# Reading a minibinder interface on GreA, substitution by substitution

A loop proline, flanked by a leucine and an asparagine, is the landmark of this site on the actinomycete transcription elongation factor GreA. The surface also offers several tyrosines, a scattering of acidic side chains and an arginine. The binder is a helical protein of 71 residues.

Target sequence: MTVSDTKVTWLTQEAYDRLKSELDELIENRPVIAAKINDSREEGDLKENGGYHAAREEQGQQEARIRHLQELLRTAKVGEAPTNSGVAEPGMVLTVRYDGDDDEETFLLATREEGGQGPMEVYSPDSPLGKALLGAREGESREYSLPNGKTQKVTLVKAVPYSG

Starting binder: SSPRDRQLAEMAELMESFFAELAARFPGFRRTEEYRARFQQLRAGGDKAALRRFLHRMFAFDFDDLIEDAQ

Every structure and binding effect described here comes from a computational model, with nothing measured in the lab.

At the start, binder helix 1 lies against target Pro147 and Asn148. Helix 3 and the following loop cover the middle of the site, including target Tyr98, Tyr123 and Leu129, while helix 4 reaches target Pro128 and Arg112. Each trial alters the reference, meaning the best binder so far, and is compared with it.

## 1. Asp62Arg

Asp62, in binder helix 4, has no lasting contact with the target. Arginine here is predicted to boost binding, and the variant becomes the reference. Arg62 forms a salt bridge with target Glu121 and rests against Tyr123, while binder Arg57 gains a salt bridge to target Glu105. Replacing a negative charge beside an acidic patch probably helps.

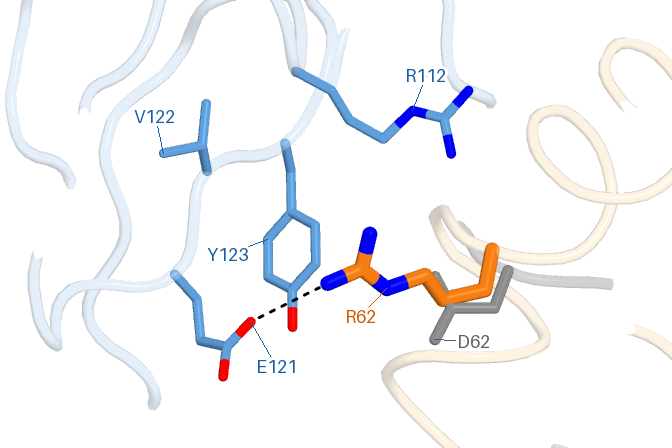
Asp62Arg near target Glu121 and Tyr123, with the old side chain gray, the new one orange and target residues blue. Dashes in these pictures mark polar contacts in a single prediction; only those that persist from model to model count as bonds in the text.

## 2. His56Arg and Asp69Glu

His56 in helix 3 lies against target Tyr98 and hydrogen-bonds to Asp101; Asp69 in helix 4 has no regular partner on GreA. The pair ranks lower and is dropped. Arg56 keeps the tyrosine contact and forms a salt bridge with target Asp101, while binder Glu69 stays unengaged. Binder Arg52 and Arg57 each lose some packing, so another arginine may crowd them, though neither substitution is tested alone.

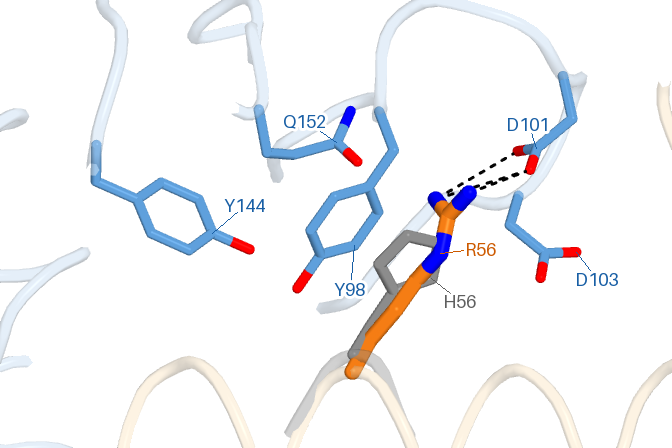
His56Arg with target Tyr98, Asp101 and Tyr144.

## 3. Asp69Arg

This time the unengaged Asp69 reverses its charge. Predicted binding is essentially unchanged, and the reference stands. Arg69 sits near target Arg112, but flexible side chains near the binder's end can plausibly tolerate the repulsion.

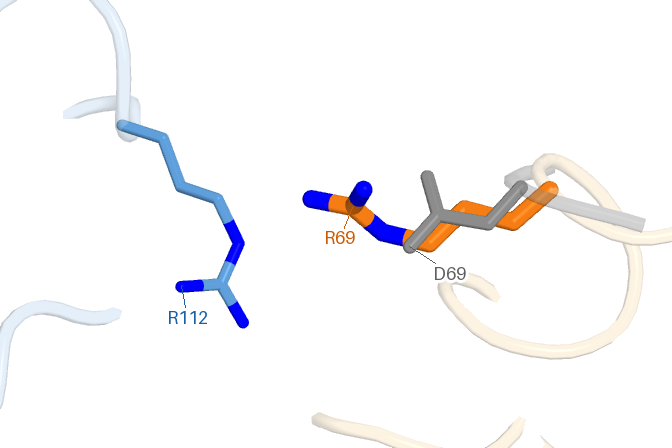
Asp69Arg beside target Arg112.

## 4. Met11Arg and Asp65Glu

Neither Met11 in helix 1 nor Asp65 in helix 4 holds a consistent target contact in the current reference. The predicted effect is positive, and both substitutions are kept. Arg11 hydrogen-bonds to target Gln152, Glu65 lies along target Arg112, and binder Asp64 regains its starting contact with target Pro128. Longer polar side chains may bridge these gaps better, but the credit cannot be divided.

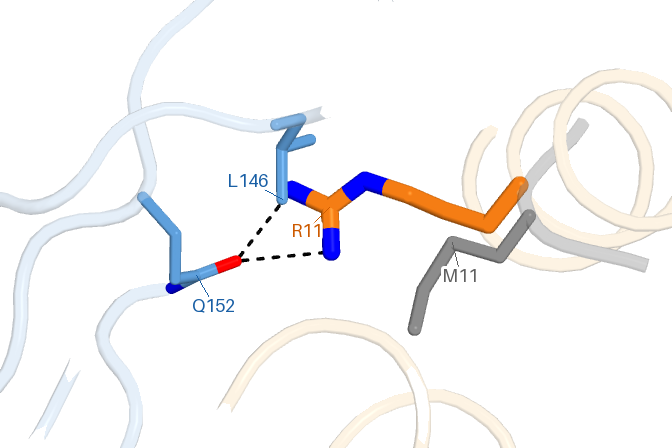
Met11Arg with target Leu146 and Gln152.

## 5. Phe59Ala and Ala60Val

In helix 3, Phe59 covers target Leu146 and Pro147. Its neighbour Ala60 nestles against target Leu129 and Tyr144, with a backbone-to-backbone hydrogen bond to that leucine. By the model, the variant is far less likely to bind, and it is discarded. It has no reliable placement on GreA, so there are no new contacts to read. Removing the ring may empty a hydrophobic patch, and branched valine may hold the backbones apart.

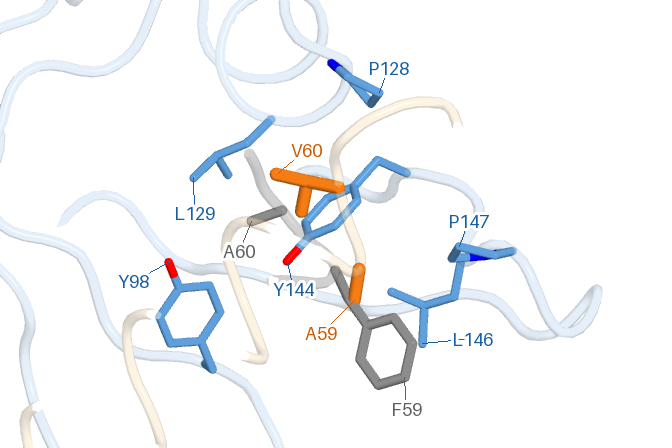
Phe59Ala and Ala60Val among target Leu129, Tyr144, Leu146 and Pro147.

## 6. Leu14Tyr and Phe61Ile

Leu14 in helix 1 touches target Asn148, and Phe61, in the loop after helix 3, meets target Phe107, Tyr123, Ser127 and Leu129. Together the substitutions are predicted to diminish binding, so neither stays. Tyr14 adds packing and a hydrogen bond to the backbone of target Pro147, but Ile61 retains only target Tyr123. Binder Phe18 loses its proline contact and Arg62 its salt bridge, losses that may outweigh the new bond.

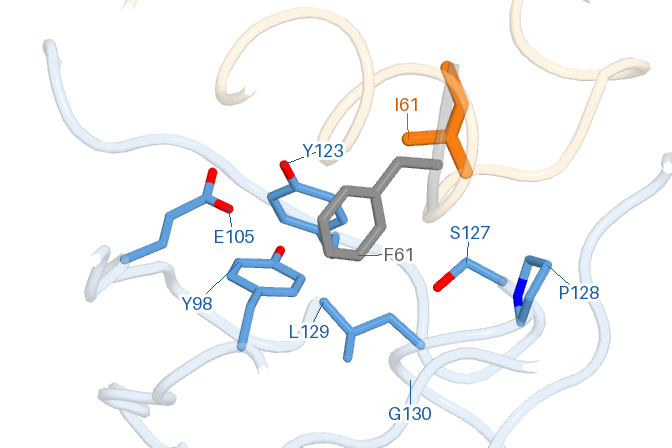
Phe61Ile facing target Tyr123, Ser127 and Leu129.

## 7. Leu14Gln

Here Leu14, lying against target Asn148, changes alone. The variant ranks far lower, and leucine stays. Gln14 still touches the asparagine and even hydrogen-bonds to it, so the contacts do not explain the drop. Perhaps a nonpolar side chain here supports the binder's own helix packing.

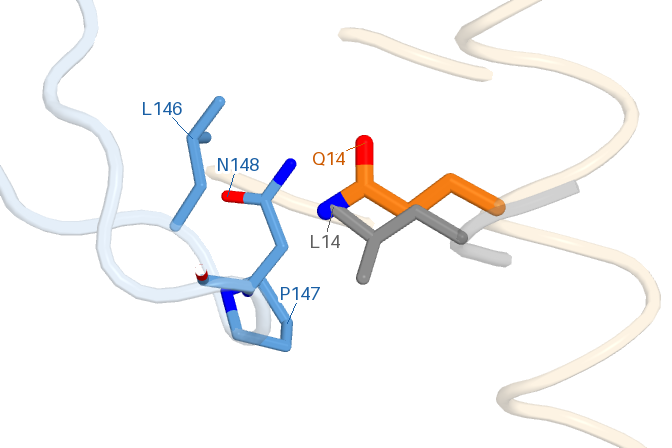
Leu14Gln beside target Leu146, Pro147 and Asn148.

## 8. Arg57Leu and Arg62Trp

Binder Arg57 and Arg62 form salt bridges with target Glu105 and Glu121, respectively, and both contact target Tyr123. The predicted effect is neutral, leaving the reference in place. Leu57 rests on target Glu105 and Tyr123, and Trp62 only grazes that tyrosine. Binder Arg53 takes over the bridge to target Glu105, which may offset the missing arginines.

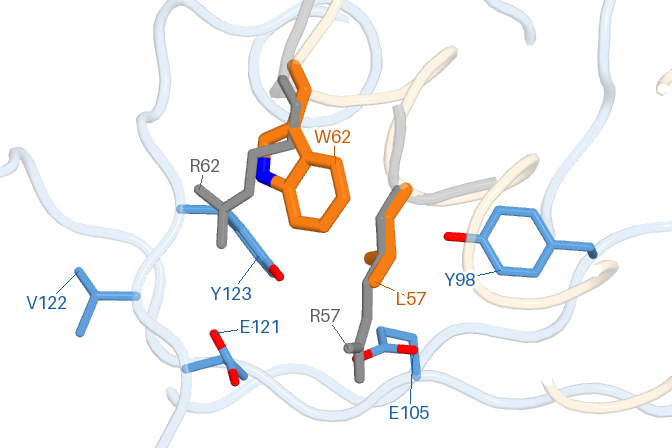
Arg57Leu and Arg62Trp with target Glu105, Glu121 and Tyr123.

## 9. Phe61Met

A flexible methionine replaces the loop ring that contacts target Phe107, Tyr123, Ser127 and Leu129. This is predicted to diminish binding sharply and is not kept. Met61 merely brushes target Arg112 and Pro128, while binder Arg62 loses its salt bridge and Asp64 and Glu65 lose their packing. The loop residue seems to influence how helix 4 sits on the target.

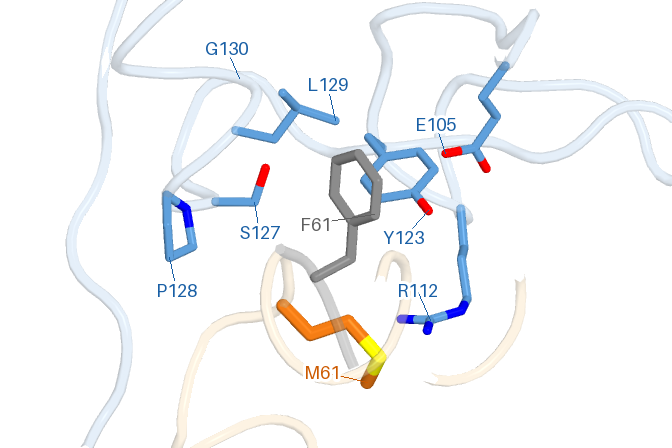
Phe61Met amid target Arg112, Tyr123, Pro128 and Leu129.

## 10. Phe59Asp

Phe59, which covers target Leu146 and Pro147, becomes a short acid. The predicted effect is strongly negative, and phenylalanine remains. The model settles on no dependable complex. A carboxylate is costly to strip of water and is probably a poor match for this nonpolar patch.

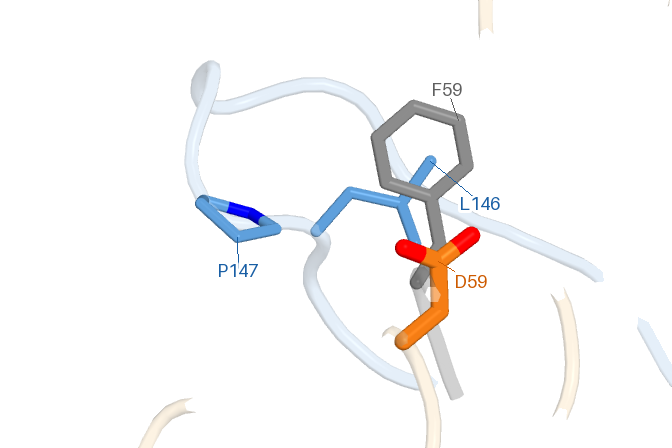
Phe59Asp with target Leu146 and Pro147.

## 11. Phe61Gly

This substitution removes the whole side chain that meets target Phe107, Tyr123, Ser127 and Leu129. The variant ranks higher and becomes the reference. Gly61 only skims the surface, but binder Arg62 gains a hydrogen bond to the backbone of target Val122, and binder Ala60 trades target Tyr144 for Tyr123. Glycine may allow a turn that seats its neighbours better, whereas isoleucine and methionine give up ring contacts without offering that freedom.

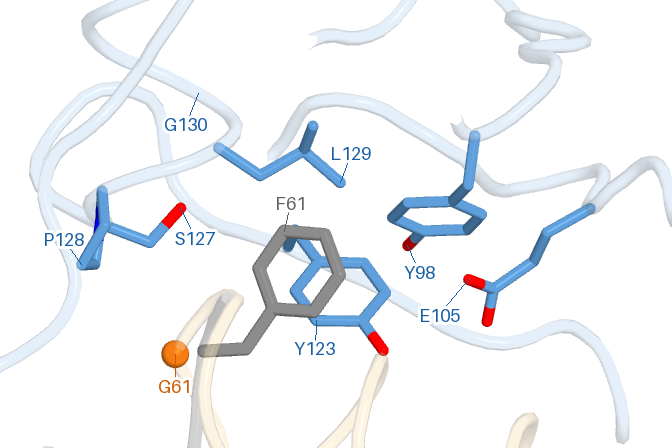
Phe61Gly near target Tyr123, Ser127 and Pro128.

## 12. Arg62Phe and Asp64Ile

In helix 4, Arg62 engages target Glu121, Val122 and Tyr123, and Asp64 leans on target Pro128. The model finds this variant much less likely to bind, so it is set aside. Phe62 has no persistent partner, while Ile64 keeps the proline contact. Losing the arginine's polar bonds may matter more with Gly61 present, but tryptophan at 62 is tolerated in trial 8, so Ile64 could also be responsible.

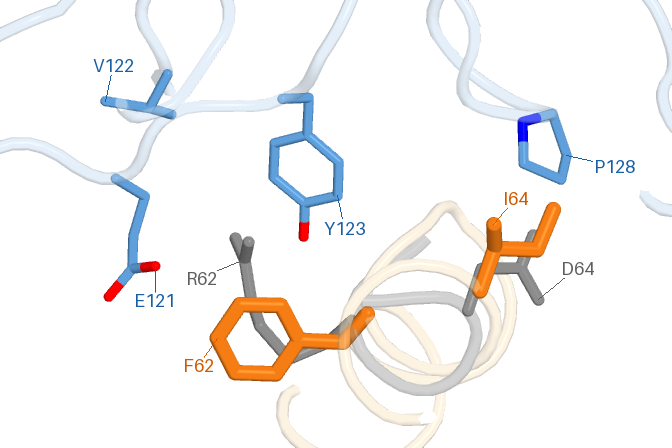
Arg62Phe and Asp64Ile with target Glu121, Val122, Tyr123 and Pro128.

## 13. Leu14Tyr and Gly61Trp

Leu14 contacts target Asn148, and Gly61 lightly touches target Tyr123, Ser127 and Pro128. With aromatic rings at both positions, the design ranks far lower and is not retained. Tyr14 meets target Pro147 and Asn148, and Trp61 lies on target Tyr123, Ser124 and Ser127. However, binder Arg11 and Phe18 lose packing, and Arg62 loses its bond to target Val122. The added bulk appears to displace existing contacts.

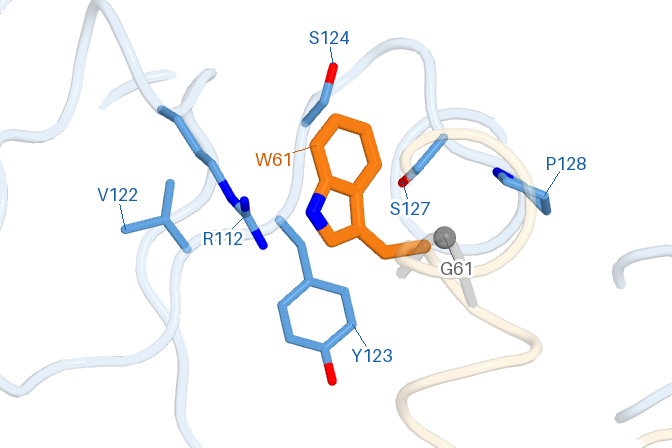
Gly61Trp against target Tyr123, Ser124 and Ser127.

## 14. Arg4Gly

Arg4, early in helix 1, hydrogen-bonds to the backbone of target Gly100 and pairs with Asp101. The ranking hardly moves, and the reference keeps arginine. Gly4 makes no stable contact, which suggests that these peripheral bonds add little, perhaps because water competes for them.

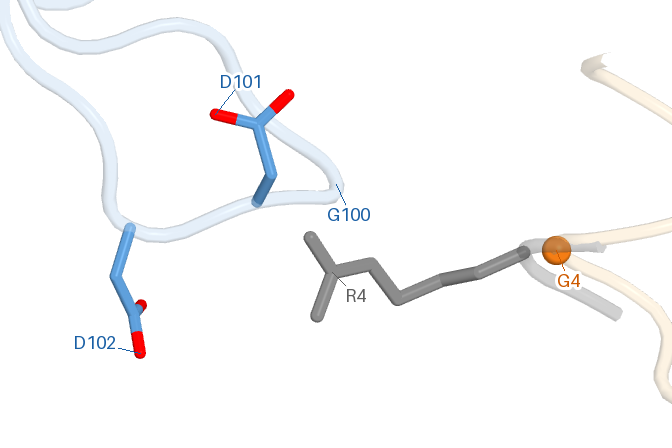
Arg4Gly beside target Gly100, Asp101 and Asp102.

## 15. Phe18Ile and Phe63Leu

Phe18 in helix 1 rests on target Pro147, while Phe63 in helix 4 has no sustained target contact. The pair is predicted to boost binding and enters the reference. Ile18 keeps the proline contact, and Leu63 just reaches the same residue. So small a contact change explains little; smaller hydrophobic side chains may fit together better around the proline, and either could be responsible.

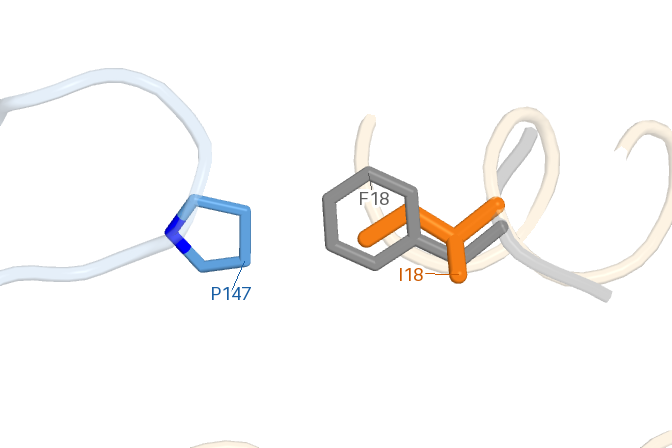
Phe18Ile next to target Pro147.

## 16. Asp64Asn and Glu65Ser

These helix 4 acids lie against target Pro128 and Arg112, respectively. Neutralizing both leaves predicted binding about level, so the reference is unchanged. Asn64 holds the proline contact, and Ser65 scarcely reaches the arginine. Binder Arg62 loses its bond to target Val122, and Arg57 leaves target Glu121 while packing closer to Glu105. The gains and losses may cancel, and neither acid's charge seems essential.

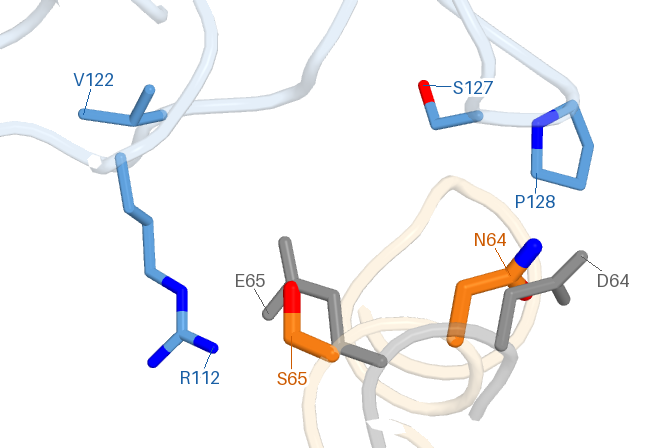
Asp64Asn and Glu65Ser with target Arg112 and Pro128.

## 17. Ile18Met

Ile18, on target Pro147, gives way to an unbranched side chain. By the model, the variant is about as likely to bind, and isoleucine stays. Met18 covers the same proline, and binder Leu14 gains contact with target Leu146 and Pro147. The position apparently accepts more than one medium-sized hydrophobic shape.

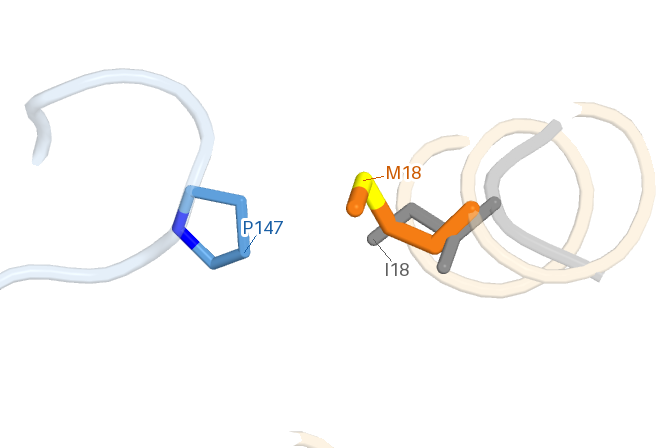
Ile18Met at target Pro147.

## 18. Glu65Arg and Asp69Tyr

Both binder acids now meet target Arg112, Glu65 through packing and Asp69 through a salt bridge. The variant ranks about the same and is not adopted. Arg65 sits near that like charge but bonds to target Glu121 and the Val122 backbone, while Tyr69 makes only glancing contact with the target arginine. Binder Arg57 and Arg62 give up their respective bonds to that glutamate and valine, so partners seem to be exchanged with no net gain.

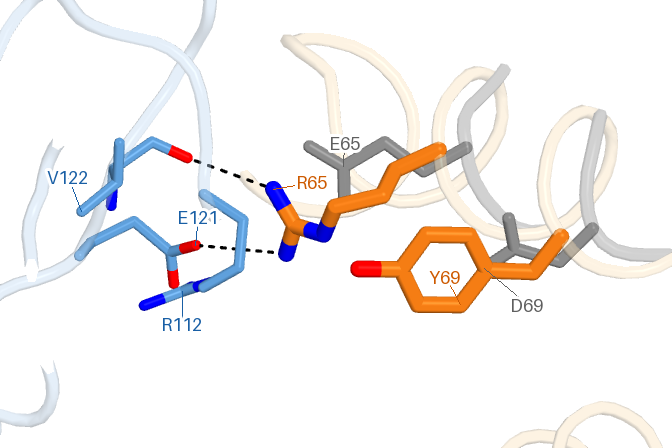
Glu65Arg and Asp69Tyr near target Arg112, Glu121 and Val122.

## 19. Arg31Trp

Arg31 in binder helix 2 lies close to target Arg112, another positive charge. The predicted effect of tryptophan is large and negative, so the reference holds. No trustworthy bound arrangement emerges, and the old contacts do not say why. Arg31 may support the binder's fold, or the bulky ring may not fit.

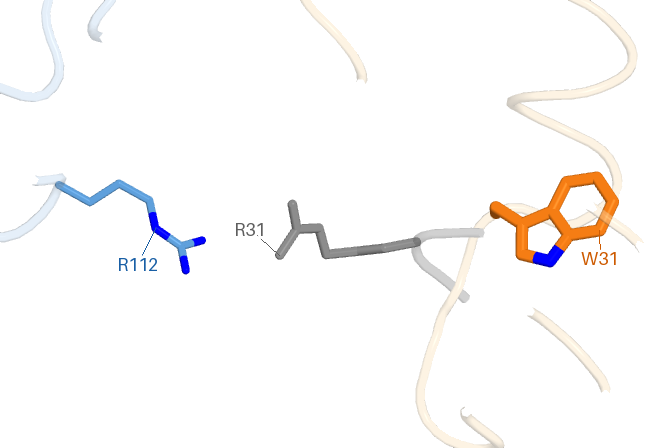
Arg31Trp near target Arg112, with the variant laid onto the reference's pose.

## The top-ranked design and what the predictions favor

The reference from trial 15 is the best overall and ranks far higher than the start. It carries Met11Arg, Phe18Ile, Phe61Gly, Asp62Arg, Phe63Leu and Asp65Glu.

Final binder: SSPRDRQLAERAELMESIFAELAARFPGFRRTEEYRARFQQLRAGGDKAALRRFLHRMFAGRLDELIEDAQ

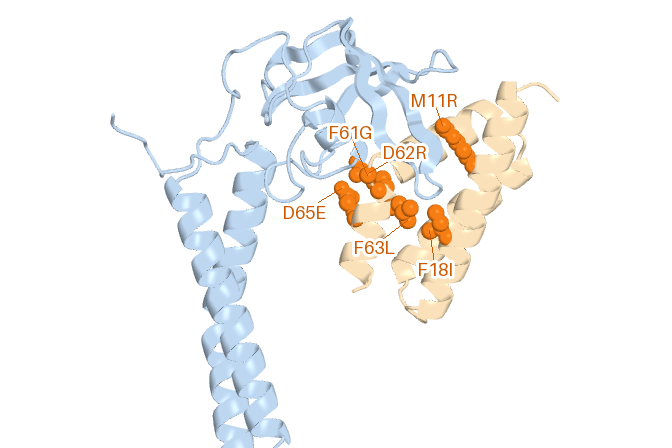
The final complex, with the target pale blue, the binder pale orange and side chains that differ from the start as orange spheres.

The predictions favor a hydrophobic centre around target Leu146, Pro147 and Asn148, supplied by binder Phe59, Leu14 and a medium-sized nonpolar residue at 18, accompanied by Leu63. Small Ala60 brings the binder backbone to target Leu129, although its role is never tested alone. At binder position 61, glycine is preferred even over a well-connected phenylalanine.

Around that centre, the favored binder meets the target's acids with complementary side chains: Arg52 and His56 at target Asp101, Arg57 at target Glu105 and Glu121, and Arg62 at Glu121 too. Binder Arg11 reaches target Gln152. Binder positions 4, 65 and 69 are permissive, and 64 accepts asparagine.

In the binder, the predictions argue against an acid at 59 or 62, glutamine at 14, methionine at 61 and tryptophan at 31. They also disfavor, as combinations, Ala59 with Val60, Arg56 with Glu69, Phe62 with Ile64, and Tyr14 with isoleucine or tryptophan at 61.